Client: The target is an ABM domain-containing protein from Simonsiella muelleri, and the binder is an antibody Fv.

Target sequence: MIGAVSDCSVPLENQAEFEKLMSDFIRYTRRQPGCIYYDFGRVAGNSTQYIVVQKWATEADLENYLADPEFRLKVMKIIKLAKDLLAVETFNLLI

Starting Fv: VH: QVQLVQSGAEVKKPGSSVKVSCKASGGSLSTRGISWVRQAPGQGLEWMGSIGSLTGTTNYAQKFQGRVTITADESTSTAYMELSSLRSEDTAVYYCARRTFVALAHWGQGTLVTVSS VL: DIQMTQSPSSVSASVGDRVTITCRASQGVYIWLNWYQQKPGKAPKLLIYAFSNLQSGVPSRFSGSGSGTDFTLTISSLQPEDFATYYCQQLRRGGTFGQGTKVEIK

Where is the site?

Consultant: It spans a helical surface from Glu59 to Ile79, the loop from Asp84 to Val88, and neighboring strand residues, including Asp7 and Glu89. Binder residues are marked HC (heavy chain) or LC (light chain) and numbered sequentially along each chain; unmarked residues are the target's. All structures and effects here come from computation, not measurement.

Client: The starting Fv is our template. What about HC Ser30 to His with HC Thr31 to Val, in CDR-H1?

Consultant: Neither original residue touches the target steadily, and binding is expected to stay about the same. The replacements make no lasting contact either, so the template stands.

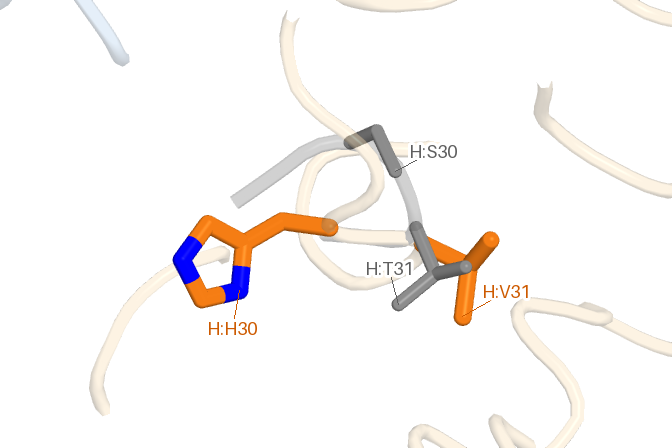
HC Ser30 to His and HC Thr31 to Val, with old side chains gray and new ones orange; target residues, blue in close-ups, are too distant to appear. Only one of the repeated predictions is pictured each time, with dashes for its possible hydrogen bonds; the text counts only contacts that most of the models share.

Client: And HC Leu29 to Arg with HC Arg99 to Gln?

Consultant: The leucine grazes Asp7 and Leu86, while the arginine, in CDR-H3, rests against Ala87. Predicted strength is essentially unchanged. HC Arg29 finds no partner and HC Gln99 only brushes Ala87, suggesting that the original contacts contribute little in this template.

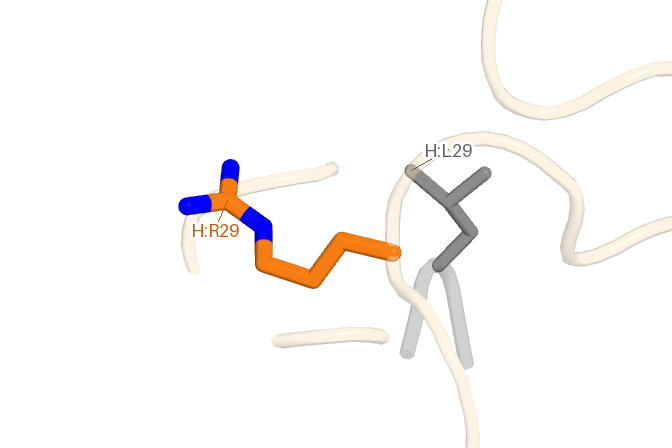
HC Leu29 to Arg, with the old binder overlaid on the new pose and no target residue nearby.

Client: What happens with HC Gly56 to Lys, LC Phe51 to Tyr and LC Arg92 to Glu?

Consultant: The glycine skims Glu89, the phenylalanine lies against Arg72 and Met76, and the arginine forms a salt bridge with Glu63. This variant is expected to be a much weaker binder. No reliable pose emerges. A glutamate facing Glu63 could be repelled, but any of the substitutions might be responsible.

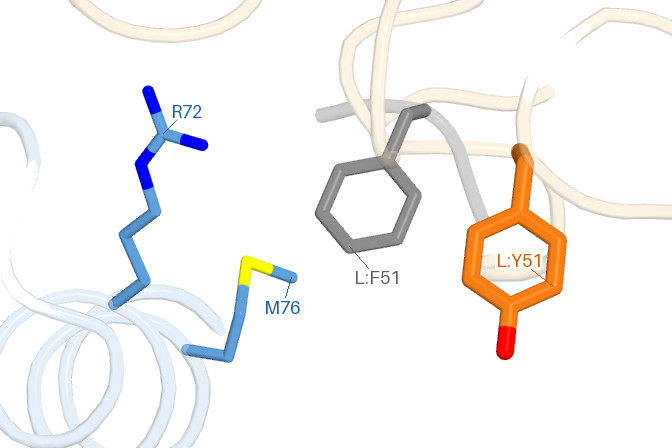
LC Phe51 to Tyr, with target Arg72 and Met76.

Client: Next is HC Thr58 to Ala with LC Arg92 to Phe.

Consultant: The threonine has no steady contact, and the arginine pairs with Glu63. The result is expected to be a stronger binder and becomes the template. LC Phe92 settles against Leu66, while HC Ala58 stays free of the target. Elsewhere, HC Val102 meets Ile79, LC Ile31 reaches Phe71, and LC Ser52 hydrogen-bonds to Arg72. Covering a hydrophobic patch may be worth more than an exposed salt bridge, though neither substitution is tested alone.

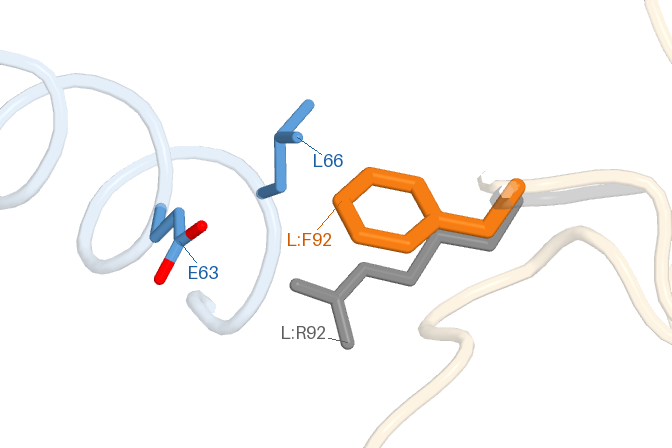
LC Arg92 to Phe, with target Glu63 and Leu66.

Client: How about HC Leu29 to Ser, HC Ser30 to His and LC Ile31 to Leu?

Consultant: The two HC residues lack steady contacts here; the isoleucine sits against Phe71 and Arg72. A stronger binder is expected, and all three carry forward. LC Leu31 keeps the same partners, HC His30 brushes Asp84 and Leu86, and HC Ser29 touches nothing consistently. Some contacts vanish, including HC Leu54's backbone hydrogen bond to Glu89, so the contacts don't explain the gain.

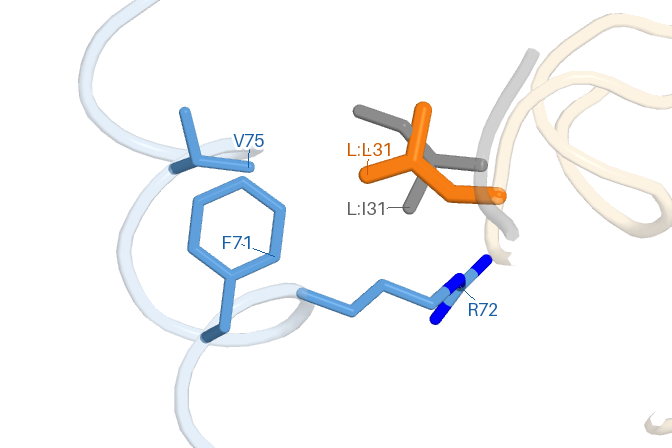
LC Ile31 to Leu, with target Phe71, Arg72 and Val75.

Client: What of HC Arg32 to Ser, LC Tyr30 to His and LC Leu31 to Tyr?

Consultant: The arginine forms a salt bridge with Asp7 and leans on Leu86. The tyrosine hydrogen-bonds to Glu63 and covers Leu66 and Ala67, and the leucine contacts Phe71 and Arg72. Expect a far weaker binder. HC Ser32 retains only Leu86, and LC His30 only Ala67. LC Tyr31 adds Met76 and a hydrogen bond to the Leu66 backbone, apparently too little to offset losing the links to two acidic residues.

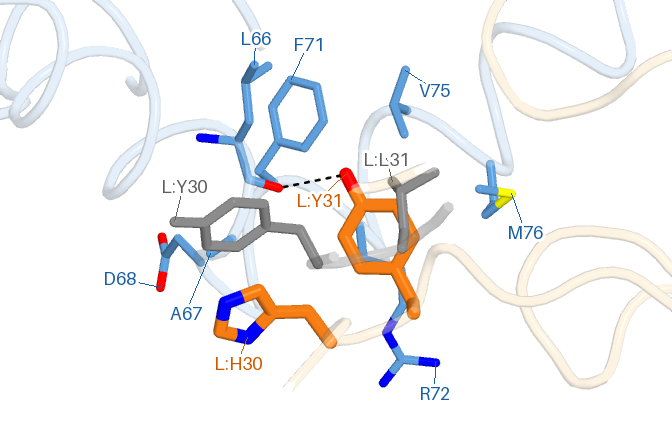
LC Leu31 to Tyr and LC Tyr30 to His, with target residues including Leu66, Ala67, Phe71 and Arg72.

Client: Suppose we take LC Leu31 to Ile and LC Phe92 to Arg, their starting identities?

Consultant: The leucine touches Phe71 and Arg72, and the phenylalanine Leu66. Reverting both is expected to give a much weaker binder. LC Ile31 keeps those partners, while LC Arg92 trades Leu66 for the Glu63 salt bridge. HC Thr55 also loses a hydrogen bond to Glu89. This supports the value of covering Leu66, without separating the two substitutions.

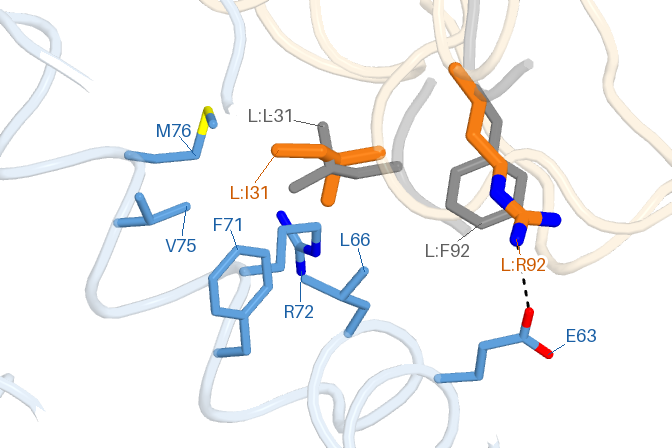
LC Leu31 to Ile and LC Phe92 to Arg, with target residues including Glu63, Leu66, Phe71 and Arg72.

Client: And HC Thr100 to Pro with LC Leu31 to Tyr?

Consultant: The threonine lightly touches Leu85, Leu86 and Ala87; the leucine lies on Phe71 and Arg72. The expectation is a far weaker binder, with no trustworthy pose. Proline may distort CDR-H3, or tyrosine may be too bulky against the helix. Both trials containing LC Tyr31 fare badly, but neither isolates it.

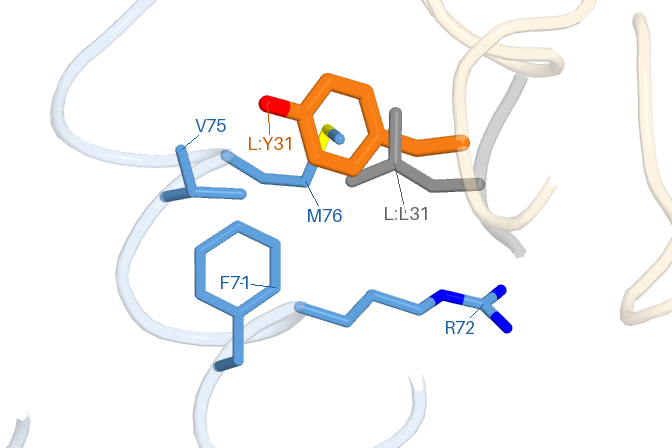
LC Leu31 to Tyr, with target Phe71, Arg72, Val75 and Met76.

Client: What do LC Trp32 to Phe and LC Phe51 to Leu do?

Consultant: The tryptophan spans Leu66 and Phe71, and the phenylalanine rests on Arg72. Together they are expected to make a weaker binder. LC Phe32 has no steady contact, perhaps because its smaller ring falls short. LC Leu51 still meets Arg72, but LC Ala50 and LC Asn53 lose their hydrogen bonds to that residue.

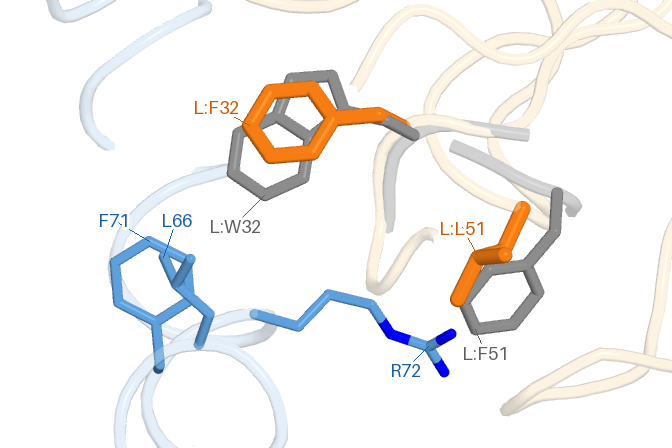
LC Trp32 to Phe and LC Phe51 to Leu, with target Leu66, Phe71 and Arg72.

Client: Now HC Thr100 to Leu with LC Ala50 to Thr?

Consultant: The threonine skims Leu85 through Ala87. The alanine, in CDR-L2, contacts Met76 and hydrogen-bonds to Arg72 through its backbone. This design is expected to be a much weaker binder. HC Leu100 meets Asp84 and LC Thr50 meets Ile79, while HC Phe101 loses Val75 and LC Tyr30 loses its Glu63 hydrogen bond. The added bulk may unsettle the surrounding fit.

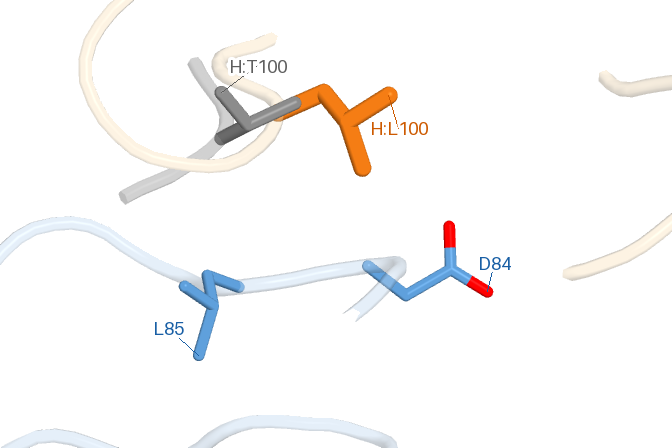
HC Thr100 to Leu, with target Asp84 and Leu85 and the old binder overlaid on the new pose.

Client: How does HC Val102 to Thr with HC Ala105 to Lys fare?

Consultant: The valine only grazes Ile79, and the alanine has no steady partner. The pair is expected to yield a stronger binder, which becomes the template. HC Thr102 lies against Met76, and HC Leu54 regains its backbone hydrogen bond to Glu89. Threonine's similar shape and greater polarity may suit a partly exposed spot. HC Lys105 makes no lasting contact, though it could help indirectly.

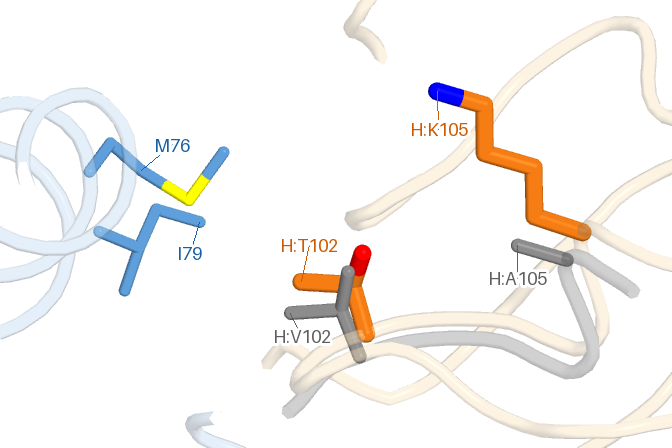
HC Val102 to Thr and HC Ala105 to Lys, with target Met76 and Ile79.

Client: What about HC Thr55 to His and HC Phe101 to Ile?

Consultant: The threonine hydrogen-bonds to Glu89 through both side chain and backbone. The phenylalanine nestles among Val75, Ile79 and Leu85, pairing its backbone with Leu85's. A far weaker binder is expected. HC His55 merely brushes Glu89, and HC Ile101 keeps Ile79 and Leu85 but misses Val75. Several LC contacts disappear too. Lost hydrogen bonds and an underfilled hydrophobic patch are both plausible causes.

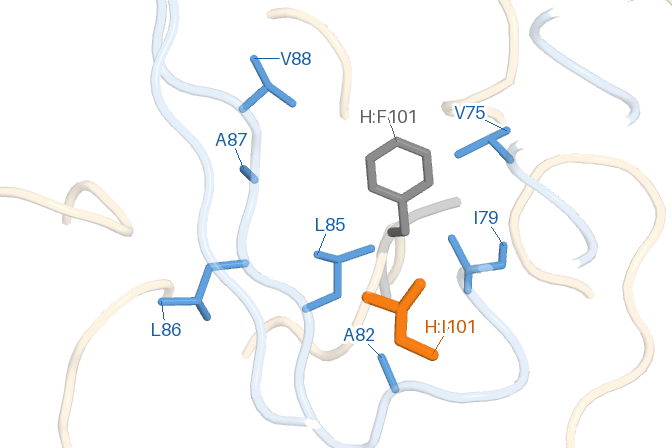
HC Phe101 to Ile, with target residues including Val75, Ile79 and Leu85.

Client: And HC Thr31 to Val with HC Ala103 to Ser?

Consultant: Neither original residue contacts the target steadily. The variant is expected to be a weaker binder. The replacements make no steady contact either, leaving the decline unexplained, although loop shape could matter.

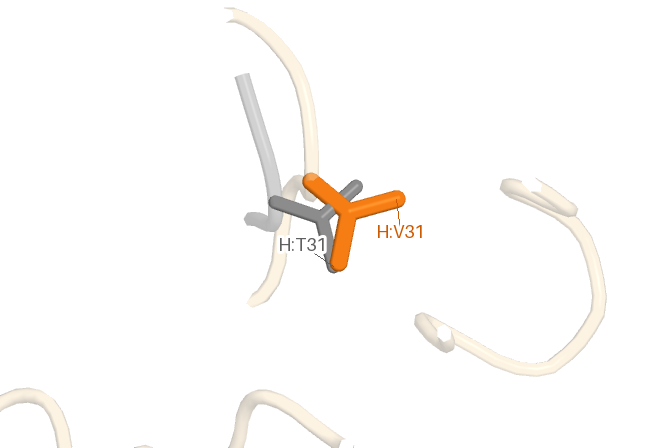
HC Thr31 to Val, with no target residue close enough to show.

Client: Take HC Ser53 to Phe with HC Phe101 to Val.

Consultant: The serine, in CDR-H2, touches Leu86 and makes a backbone hydrogen bond to Glu89; the phenylalanine contacts Val75, Ile79 and Leu85. Here the expected binder is much weaker. HC Phe53 adds Asp7, but the pose shifts, and CDR-H1 loses its hydrogen bonds to Asp84 and its salt bridge with Asp7. HC Val101 misses Val75, as isoleucine does. The new ring may crowd CDR-H1 while the valine leaves a gap.

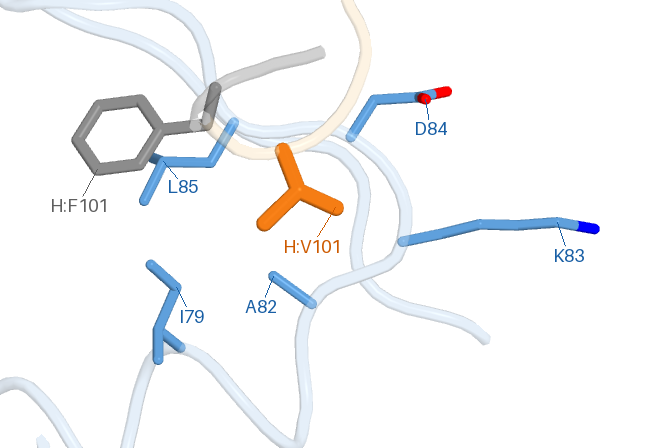
HC Phe101 to Val, with target residues including Ile79 and Leu85 and the old binder overlaid on the new pose.

Client: What follows from HC Gly52 to Lys and HC Thr100 to Ala?

Consultant: The glycine just reaches Glu89, and the threonine skims Leu85 and Leu86. This too is expected to be a far weaker binder. HC Lys52 presses against Glu89 without a salt bridge, and HC Thr55 loses a hydrogen bond there, suggesting crowding. HC Ala100 only grazes Leu85. Every replacement of HC Thr100 accompanies a large drop, so it may support its loop, though it never changes alone.

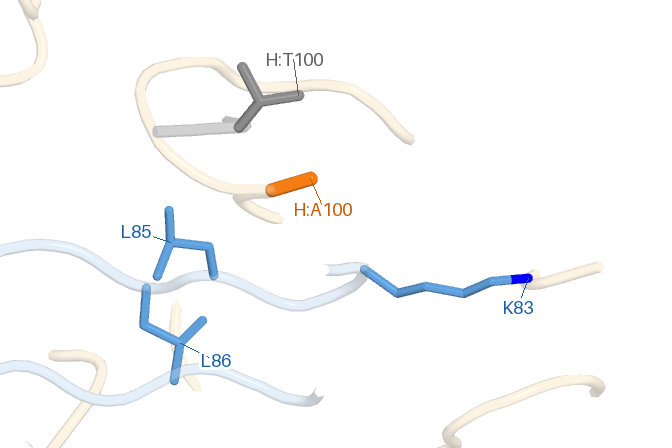
HC Thr100 to Ala, with target Lys83, Leu85 and Leu86.

Client: And HC Arg99 to Glu with LC Arg93 to Lys?

Consultant: HC Arg99 now hydrogen-bonds to the Leu86 backbone and contacts Leu86 and Ala87. LC Arg93 forms salt bridges with Glu59 and Glu63. The combination is expected to be a much weaker binder. LC Lys93 preserves both bridges, whereas HC Glu99 keeps only Ala87. Since glutamine at HC position 99 appears tolerable in the starting template, negative charge near this acidic site may be the problem, but the substitutions aren't separated.

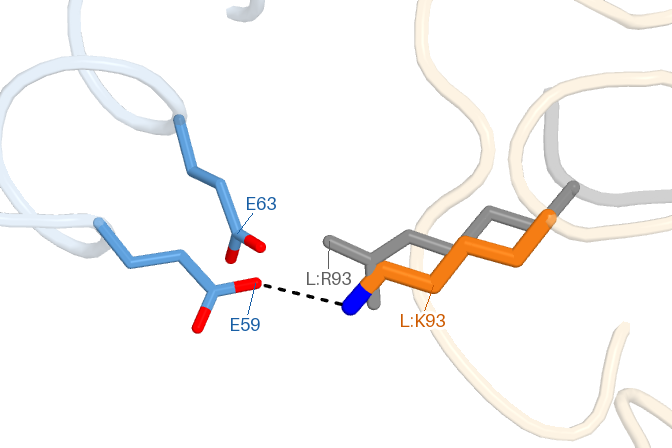
LC Arg93 to Lys, with target Glu59 and Glu63.

Client: Which design comes out best?

Consultant: The current template, which is expected to be a far stronger binder than the start and has a confidently modelled interface. It carries HC Ser29, His30, Ala58, Thr102 and Lys105, plus LC Leu31 and Phe92.

Final Fv: VH: QVQLVQSGAEVKKPGSSVKVSCKASGGSSHTRGISWVRQAPGQGLEWMGSIGSLTGTANYAQKFQGRVTITADESTSTAYMELSSLRSEDTAVYYCARRTFTALKHWGQGTLVTVSS VL: DIQMTQSPSSVSASVGDRVTITCRASQGVYLWLNWYQQKPGKAPKLLIYAFSNLQSGVPSRFSGSGSGTDFTLTISSLQPEDFATYYCQQLFRGGTFGQGTKVEIK

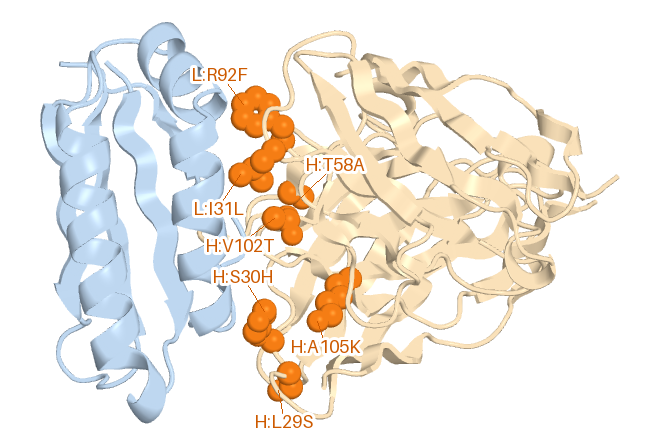
The final complex, with the target pale blue, the binder pale orange and substituted side chains as orange spheres.

Client: So what does this target want from a binder?

Consultant: The predictions favor large aromatics on its hydrophobic patches: HC Phe101 among Val75, Ile79 and Leu85, LC Trp32 across Leu66 and Phe71, and LC Phe92 on Leu66. LC Leu31 and compact LC Ala50 and HC Thr102 complete the fit along Phe71, Arg72 and Met76.

Around those patches, they favor positive charges or hydrogen-bond donors facing the acids: HC Arg32 at Asp7, HC Ser28 and HC His30 at Asp84, HC Ser53 through Thr55 at Glu89, LC Tyr30 at Glu63, and LC Arg93 at Glu59 and Glu63.

With the caveat that substitutions come in groups, they disfavor shrinking those aromatics, replacing HC Thr100, adding bulk at HC positions 52 and 53 or LC positions 31 and 50, and placing glutamate at HC position 99 or LC position 92.